The target is a DUF6894 domain-containing protein from the Rhizobium/Agrobacterium group. Its site spans strands, loops and a helical face, mixing hydrophobic side chains with many acidic ones.

Target sequence: MPKFYFQLLDRDGVGATETGYEFETIEAAKAEARRVLAEMAAEGLPAAPLNMLSVELFDESRRPLAEIRLILEEIAK

The binder is a nanobody with binding loops CDR1, CDR2 and CDR3, numbered sequentially along its chain.

Starting design: EVQLVESGGGLVQPGGSLRLSCAASGVTSRNYVMGWFRQAPGKGREFVATHEYAFSQDRTNYADSVKGRFTISRDNAGNSVYLQMNSLRAEDTAVYYCLFERLLPFGSSSEYEYWGQGTQVTVSS

Predicted starting complex, target first:
């Protein structure tokens, strides 16, 4: 099965997986990345200055494939 | 908040077996480590075994001194981990602590976040 690496940006900083995780497809890896992003948001919503959480996927050669972002905006009315 | 309850310790003869259990409550994370450290009187904490559950995949690590004798496993339904200890030796005598750490964020590193109160394992004739 294809192997993927992940880099996470949460409210406390950046972290990366040292080992890869196997998924049947890139779509399966993206689905898991979305679930991880949801957990990150539950642990703490994004804060200034970036107002963003993200999970970035890399292939086995460590090349970036996709980045899934969650962005929080407050719009005053 | 996570709470940990260990059980299964006791007195056993050399060569015997024990199974330690640790039940975690208050777990909301899907990405975490559970495991065991041990501490003999007058010594520092010693890594025994961990079970990492991350990205819907399981991984285990063992201290060299217990490889082939101890097995860590996880109960998917209950957020519990087990340490099967076989071929026990006098040197395995210690208080065994269950531990839990959330893996998010991956960029922050520290000692494990939650610890149980410990269960005594004594290997003696």
């Amino acid at each position: 099965m294809p192997k993927f690496y992940f880099q996470l940006l949460d409210r406390d900083g950046v972290g990366a997986t040292e080992t890869g995780y196997e998924f049947e497809t890139i779509e399966a890896a993206k689905a898991e990345a979305r679930r991880v992003l949801a957990e990150m948001a539950a642990e703490g919503l994004p804060a200034a200055p970036l107002n963003m959480l993200s999970v970035e996927l890399f292939d086995e050669s460590r090349r970036p494939l996709a980045e899934i972002r969650l962005i929080l905006e407050e719009i005053a009315k | 908040e996570v709470q940990l309850v260990e059980s299964g310790g006791g007195l056993v003869q050399p060569g015997g077996s024990l199974r330690l259990s640790c039940a975690a409550s208050g777990v909301t994370s899907r990405n975490y480590v559970m495991g065991w450290f041990r501490q003999a009187p007058g010594k520092g904490r010693e890594f025994v075994a961990t079970h990492e559950y991350a990205f819907s995949q399981d991984r285990t690590n063992y201290a060299d001194s217990v490889k082939g004798r101890f097995t860590i496993s996880r109960d998917n339904a209950g957020n519990s981990v087990y340490l099967q200890m076989n071929s026990l030796r006098a040197e395995d005598t210690a208080v065994y602590y269950c531990l839990f750490e959330r893996l998010l964020p991956f960029g922050s590193s520290s000692e494990y976040e939650y610890w149980g109160q410990g269960t005594q394992v004594t290997v003696s004739s």

All structures and binding effects here, however plausible, are computed rather than measured.

## Mutant 1

Binder Arg59 in CDR2 hydrogen-bonds to target Thr19 and Gly20 and rests against Tyr21; binder Arg102 in CDR3 forms a salt bridge with target Glu43. Is this binder improved by Arg59Tyr + Arg102Ser?

Prediction: It appears not; binding worsens.

No reliable pose emerges. Removing positive charges may weaken attraction to this acidic site.

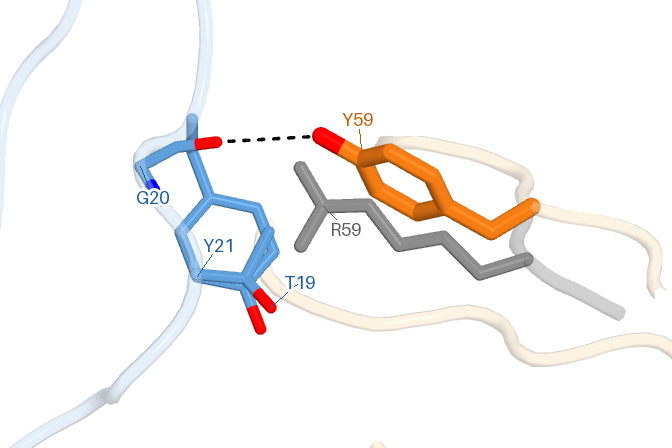
Arg59Tyr is shown with the old side chain gray, the new one orange, and target Thr19, Gly20 and Tyr21 blue. Dashes in these pictures mark polar contacts in a single prediction; the text counts only contacts that most of the models share.

## Mutant 2

In the binder's CDR3, Pro105 touches target Asp10 and Asp12, while binder Ser110 has no steady partner. Claim: Pro105Gly + Ser110Glu beats the starting design. Agree or disagree?

Prediction: Disagree; it binds worse.

The binder's placement is uncertain. Glycine may loosen the loop, and glutamate may repel the acidic surface.

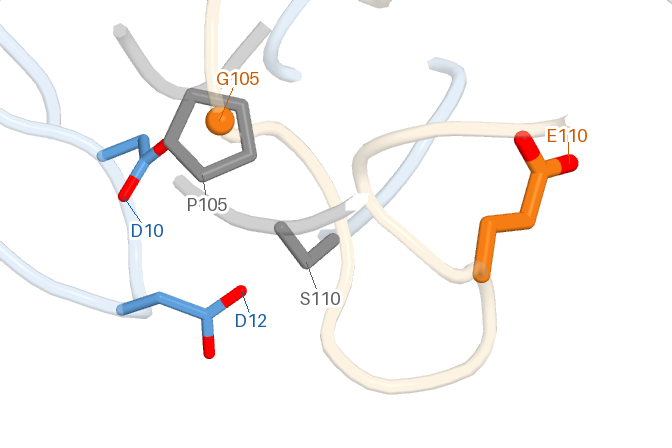
Pro105Gly + Ser110Glu appears with target Asp10 and Asp12.

## Mutant 3

Binder Arg30 in CDR1 pairs with target Glu32, close to the like-charged Arg35. Its backbone and binder Asn31 hydrogen-bond to target Glu39. Up, down or flat: how does Arg30Lys + Asn31His affect binding?

Prediction: Down.

The new contacts are unclear. Lysine keeps the charge, so altered hydrogen-bond geometry at either position may be responsible.

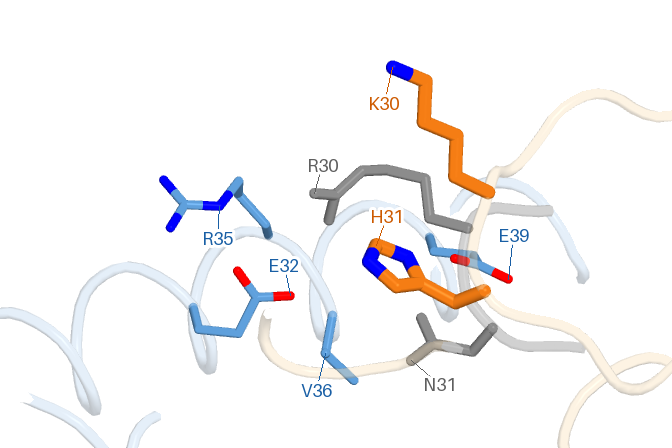
Arg30Lys + Asn31His is overlaid on the earlier pose, beside target Glu32, Arg35 and Glu39.

## Mutant 4

Binder Thr28 in CDR1 grazes target Glu43, the salt-bridge partner of binder Arg102. Does Thr28Ser + Arg102Val improve the binder?

Prediction: Apparently not; binding weakens.

No dependable pose results. Mutant 1 also loses Arg102, suggesting that its charge matters, though neither mutant isolates it.

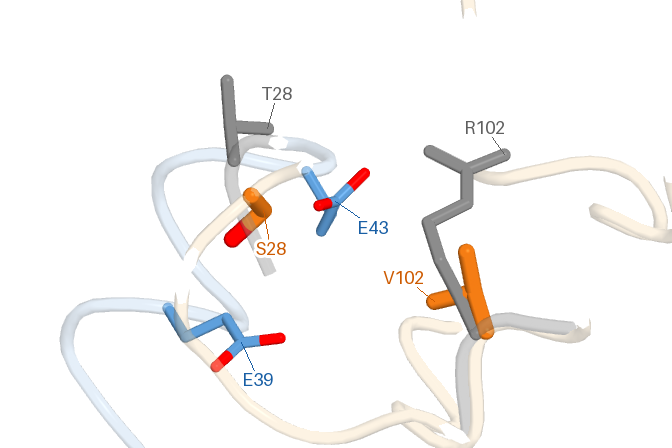
Thr28Ser + Arg102Val is overlaid on the earlier pose, beside target Glu39 and Glu43.

## Mutant 5

Binder Asn31 hydrogen-bonds to target Glu39; binder Leu104 in CDR3 lies against the target's helical Val36, Glu39 and Met40. Claim: Asn31Arg + Leu104Pro makes a better binder. Agree or disagree?

Prediction: Agree; it binds far better. Both replacements carry forward.

The pose shifts. Binder Arg31 lies against target Leu8 and Val36 and forms salt bridges with Glu39 and Glu43. Binder Pro104 sits on target Leu8, Gly15, Ala16 and Thr17. Binder Arg30 leaves target Glu32 and Arg35, and binder Ser29 loses its hydrogen bond to target Glu39.

Arginine's long stem and charged tip seem suited to a hydrophobic patch edged with acids, while proline may stiffen CDR3. Neither earns the credit alone.

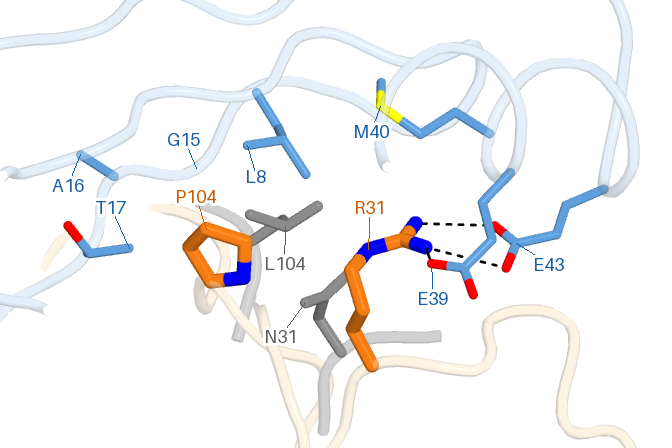
Asn31Arg + Leu104Pro appears with target Leu8, Ala16, Glu39 and Glu43, the old binder overlaid on the new pose.

## Mutant 6

Binder Arg31 pairs with target Glu39 and Glu43; binder Gln57 in CDR2 touches target Tyr21 and hydrogen-bonds to Glu22's backbone. Up, down or flat: where does Arg31Tyr + Gln57Pro take binding?

Prediction: Down, sharply.

The pose becomes uncertain. Tyrosine cannot form salt bridges, and proline lacks glutamine's side-chain amide; either could hurt.

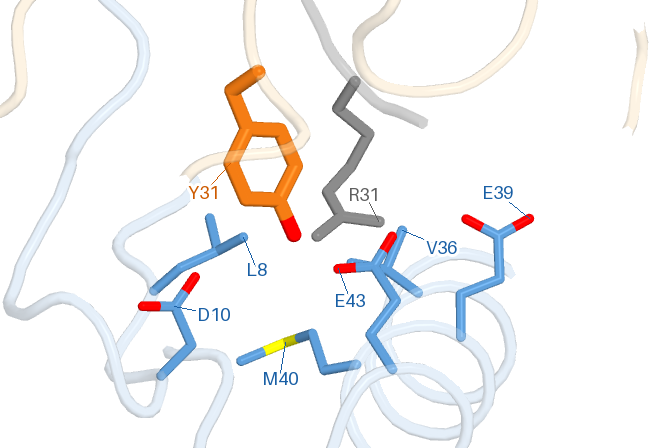
Arg31Tyr appears with target Leu8, Val36, Glu39 and Glu43.

## Mutant 7

Binder Arg30 leans on target Glu39 and hydrogen-bonds through its backbone to Glu43; binder Glu52 in CDR2 brushes target Tyr21. Is the best design so far improved by Arg30Asn + Glu52Phe?

Prediction: It appears not; binding is far worse.

The binder cannot be placed reliably. Asparagine gives up reach and charge near the acidic helix, and phenylalanine may crowd CDR2.

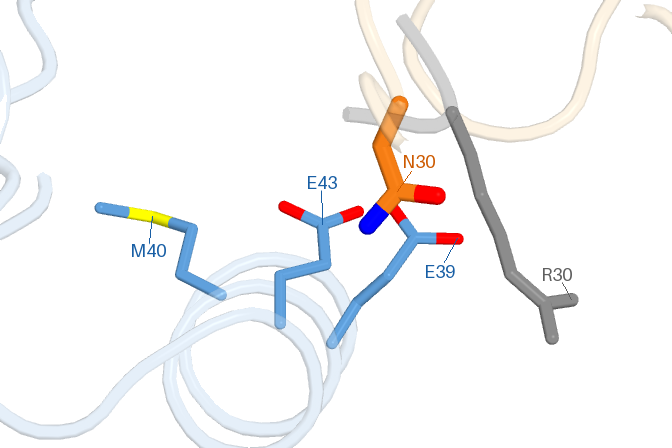
Arg30Asn is overlaid on the earlier pose, beside target Glu39, Met40 and Glu43.

## Mutant 8

Binder Gln57 contacts target Tyr21 and Glu22; binder Pro104 covers target Leu8 and Gly15 through Thr17. Claim: Gln57Phe + Pro104Ile beats the best design so far. Agree or disagree?

Prediction: Disagree; it binds far worse.

Binder Phe57 meets target Tyr21 and Phe23 but loses the hydrogen bond, while binder Ile104 only skims the surface. Binder Ser56 also loses its hydrogen bond to target Arg35. The added aromatic contact apparently cannot compensate.

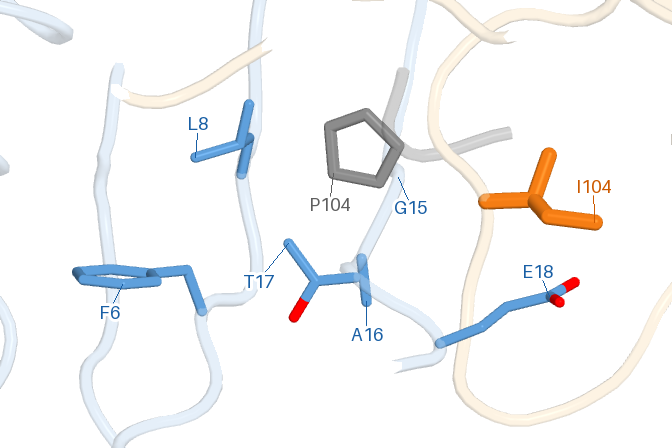
Pro104Ile appears with target Leu8, Gly15, Ala16 and Thr17.

## Mutant 9

Binder Glu52 hardly reaches target Tyr21, whereas binder Pro104 sits against target Leu8 and Gly15 through Thr17. Up, down or flat: how does Glu52Asp + Pro104Phe affect binding?

Prediction: Down, by a lot.

Binder Asp52 stays marginal, and Phe104 keeps proline's partners, so the contacts do not explain the drop. Proline's backbone constraint may be what is missing.

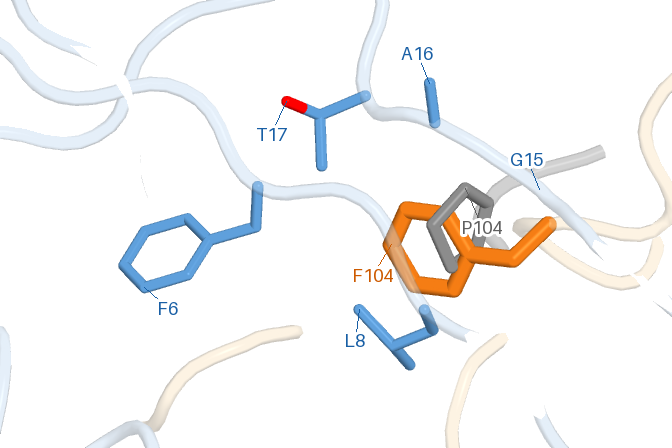
Pro104Phe appears with target Leu8, Gly15, Ala16 and Thr17.

## Mutant 10

Binder Arg59 engages the target loop from Thr19 to Tyr21; binder Phe106 in CDR3 rests on target Asp12 and Gly13. Is the binder improved by Arg59Tyr + Phe106Ser?

Prediction: It appears not; binding is about the same.

Binder Tyr59 lies against target Thr19 and Tyr21 and hydrogen-bonds to the backbone of Gly20 and Glu22. Binder Ser106 makes little contact and Pro104 loses some, but binder Arg31 gains a salt bridge to target Asp10. Gains and losses may cancel.

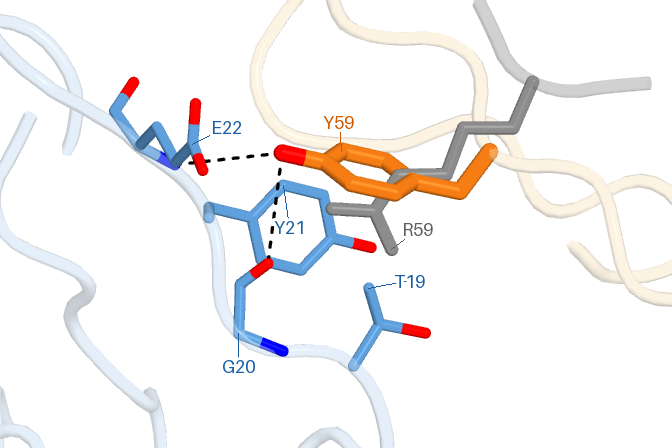
Arg59Tyr appears with target Thr19, Gly20, Tyr21 and Glu22.

## Mutant 11

Binder Arg59 hydrogen-bonds to target Thr19 and Gly20, and binder Phe106 touches target Asp12 and Gly13. Claim: Arg59Leu + Phe106Met binds better. Agree or disagree?

Prediction: Disagree; it is about equal.

Binder Leu59 loses those bonds, while Met106 spreads across target Leu8, Leu9, Asp10, Asp12 and Val14. Both positions seem tolerant, although compensation is possible.

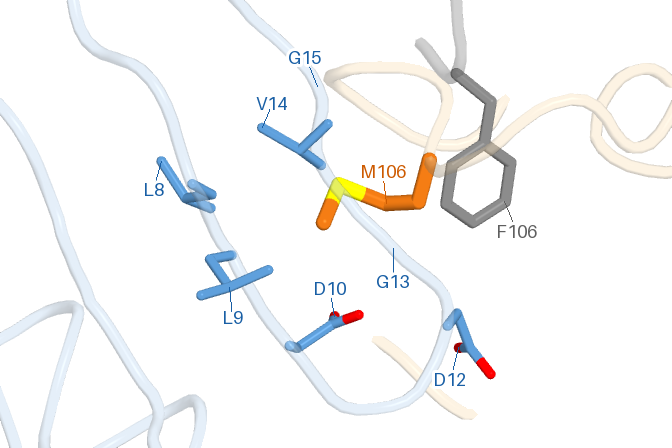
Phe106Met appears with target Leu8, Leu9, Asp10, Asp12 and Val14.

## Mutant 12

Binder Ser29 in CDR1 grazes target Glu43; binder Phe55 in CDR2 nestles among target Phe6, Leu8, Thr17, Tyr21 and Val36. Up, down or flat: what does Ser29Lys + Phe55Ala do to binding?

Prediction: Down, steeply.

No trustworthy pose remains. Alanine probably leaves this largely hydrophobic pocket unfilled, though lysine may contribute.

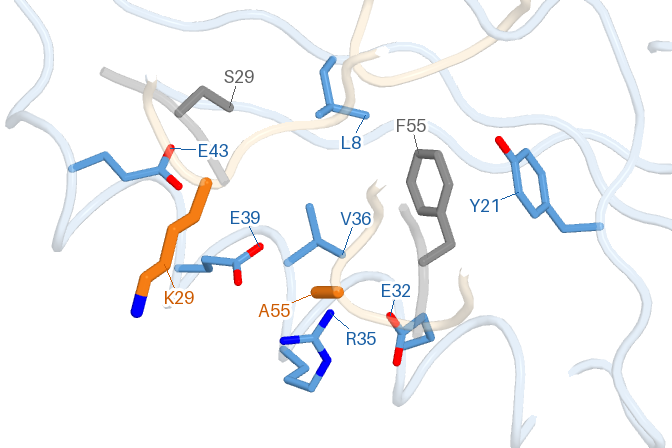
Ser29Lys + Phe55Ala is overlaid on the earlier pose, beside target Leu8, Tyr21, Val36 and Glu43.

## Mutant 13

Binder Arg31 spans target Leu8, Val36, Glu39 and Glu43; binder Gly107 in CDR3 brushes target Val14. Does Arg31Asn + Gly107Tyr improve the binder?

Prediction: Apparently not; binding is much weaker.

Binder Asn31 scarcely reaches target Val36 and Glu39, and binder Tyr107 only skims target Val14 and Glu18. Binder Thr28 gains a hydrogen bond, while Arg30 and Ser56 lose bonds to the helix. Losing arginine's salt bridges and packing is a likely cause.

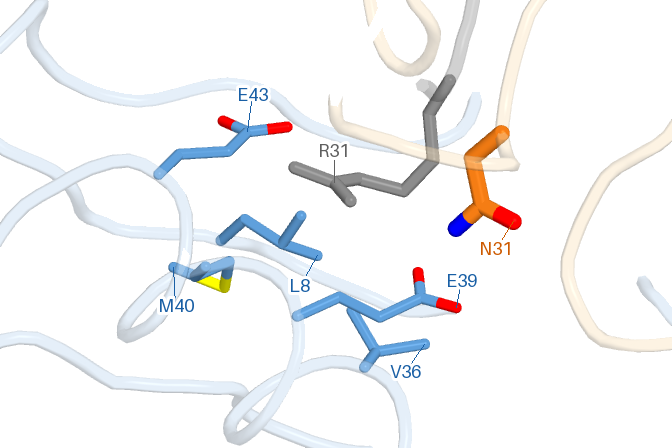
Arg31Asn appears with target Leu8, Val36, Glu39 and Glu43.

## Mutant 14

Binder Thr28 and Gly107 lightly touch target Glu43 and Val14, respectively. Claim: Thr28Val + Gly107Gln beats the best design so far. Agree or disagree?

Prediction: Disagree; binding is roughly unchanged.

Binder Val28 settles against target Glu43, and binder Gln107 hydrogen-bonds to target Val14, backbone to backbone. These peripheral contacts seem to add little.

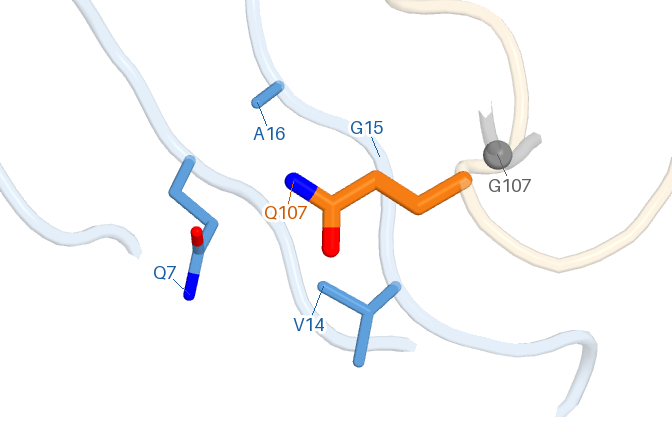
Gly107Gln appears with target Gln7, Val14, Gly15 and Ala16.

## Mutant 15

Binder Phe55 occupies the pocket around target Phe6 and Tyr21; binder Pro104 covers target Leu8 and Gly15 through Thr17. Up, down or flat: how does Phe55Leu + Pro104Met affect binding?

Prediction: Down.

In a shifted pose, binder Leu55 touches target Phe6, Tyr21, Glu32 and Val36 but loses Leu8 and Thr17. Binder Met104 trades proline's packing for a backbone hydrogen bond with target Ala16. A less filled pocket or a looser loop could explain this.

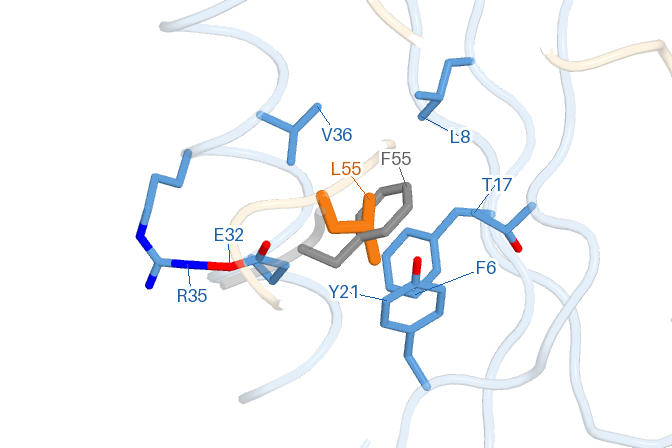
Phe55Leu appears with target Phe6, Leu8, Thr17, Tyr21 and Val36.

## Mutant 16

Binder Tyr32 in CDR1 and Tyr53 in CDR2 have no lasting target contact. Is the binder improved by Tyr32Asn + Tyr53Ser?

Prediction: It appears so; binding improves. Both replacements are kept.

Neither new residue steadily touches the target, so contacts offer no explanation. Smaller side chains might help the loops settle.

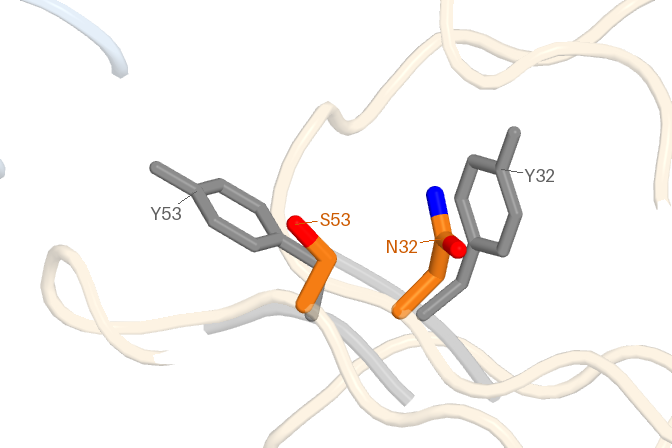
Tyr32Asn + Tyr53Ser appears with no target residue close enough to draw.

## What the target wants

The best design overall carries Asn31Arg + Tyr32Asn + Tyr53Ser + Leu104Pro and is predicted to bind far better than the start, with a confidently modelled interface.

Final design: EVQLVESGGGLVQPGGSLRLSCAASGVTSRRNVMGWFRQAPGKGREFVATHESAFSQDRTNYADSVKGRFTISRDNAGNSVYLQMNSLRAEDTAVYYCLFERLPPFGSSSEYEYWGQGTQVTVSS

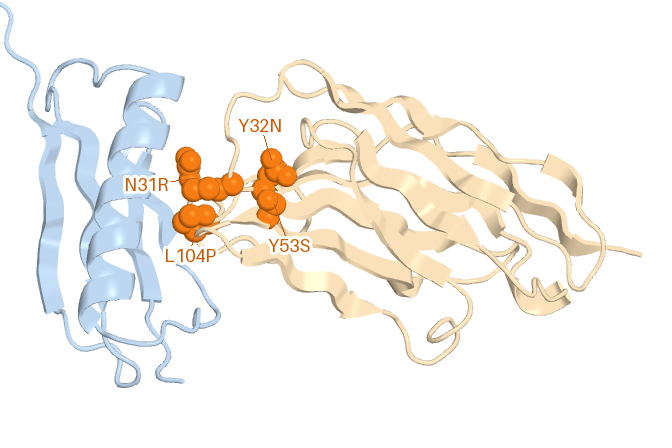
The final complex shows the target pale blue, the binder pale orange, and side chains changed from the start as orange spheres.

Because replacements come in pairs, individual roles are inferred. The predictions favor a binder built around Arg31, long and positive enough to cross target Leu8 and Val36 and pair with Glu39 and Glu43. They also favor aromatic Phe55 in the pocket between the target's strands and helix, and rigid Pro104 against target Leu8 and Gly15 through Thr17.

Polar contacts surround this core: binder Arg30 meets target Glu39 and Glu43, binder Ser56 hydrogen-bonds to target Glu32 and Arg35, and binder Gln57 holds the backbone of target Glu22. Binder Arg102 now pairs with target Asp10 and Asp12.

Binder positions 28, 59, 106 and 107 appear to tolerate some variety, and smaller polar residues are favored at 32 and 53 together. The predictions argue against removing arginine at 30, 31 or 102, shrinking Phe55, or exchanging Pro104 for a larger hydrophobic residue.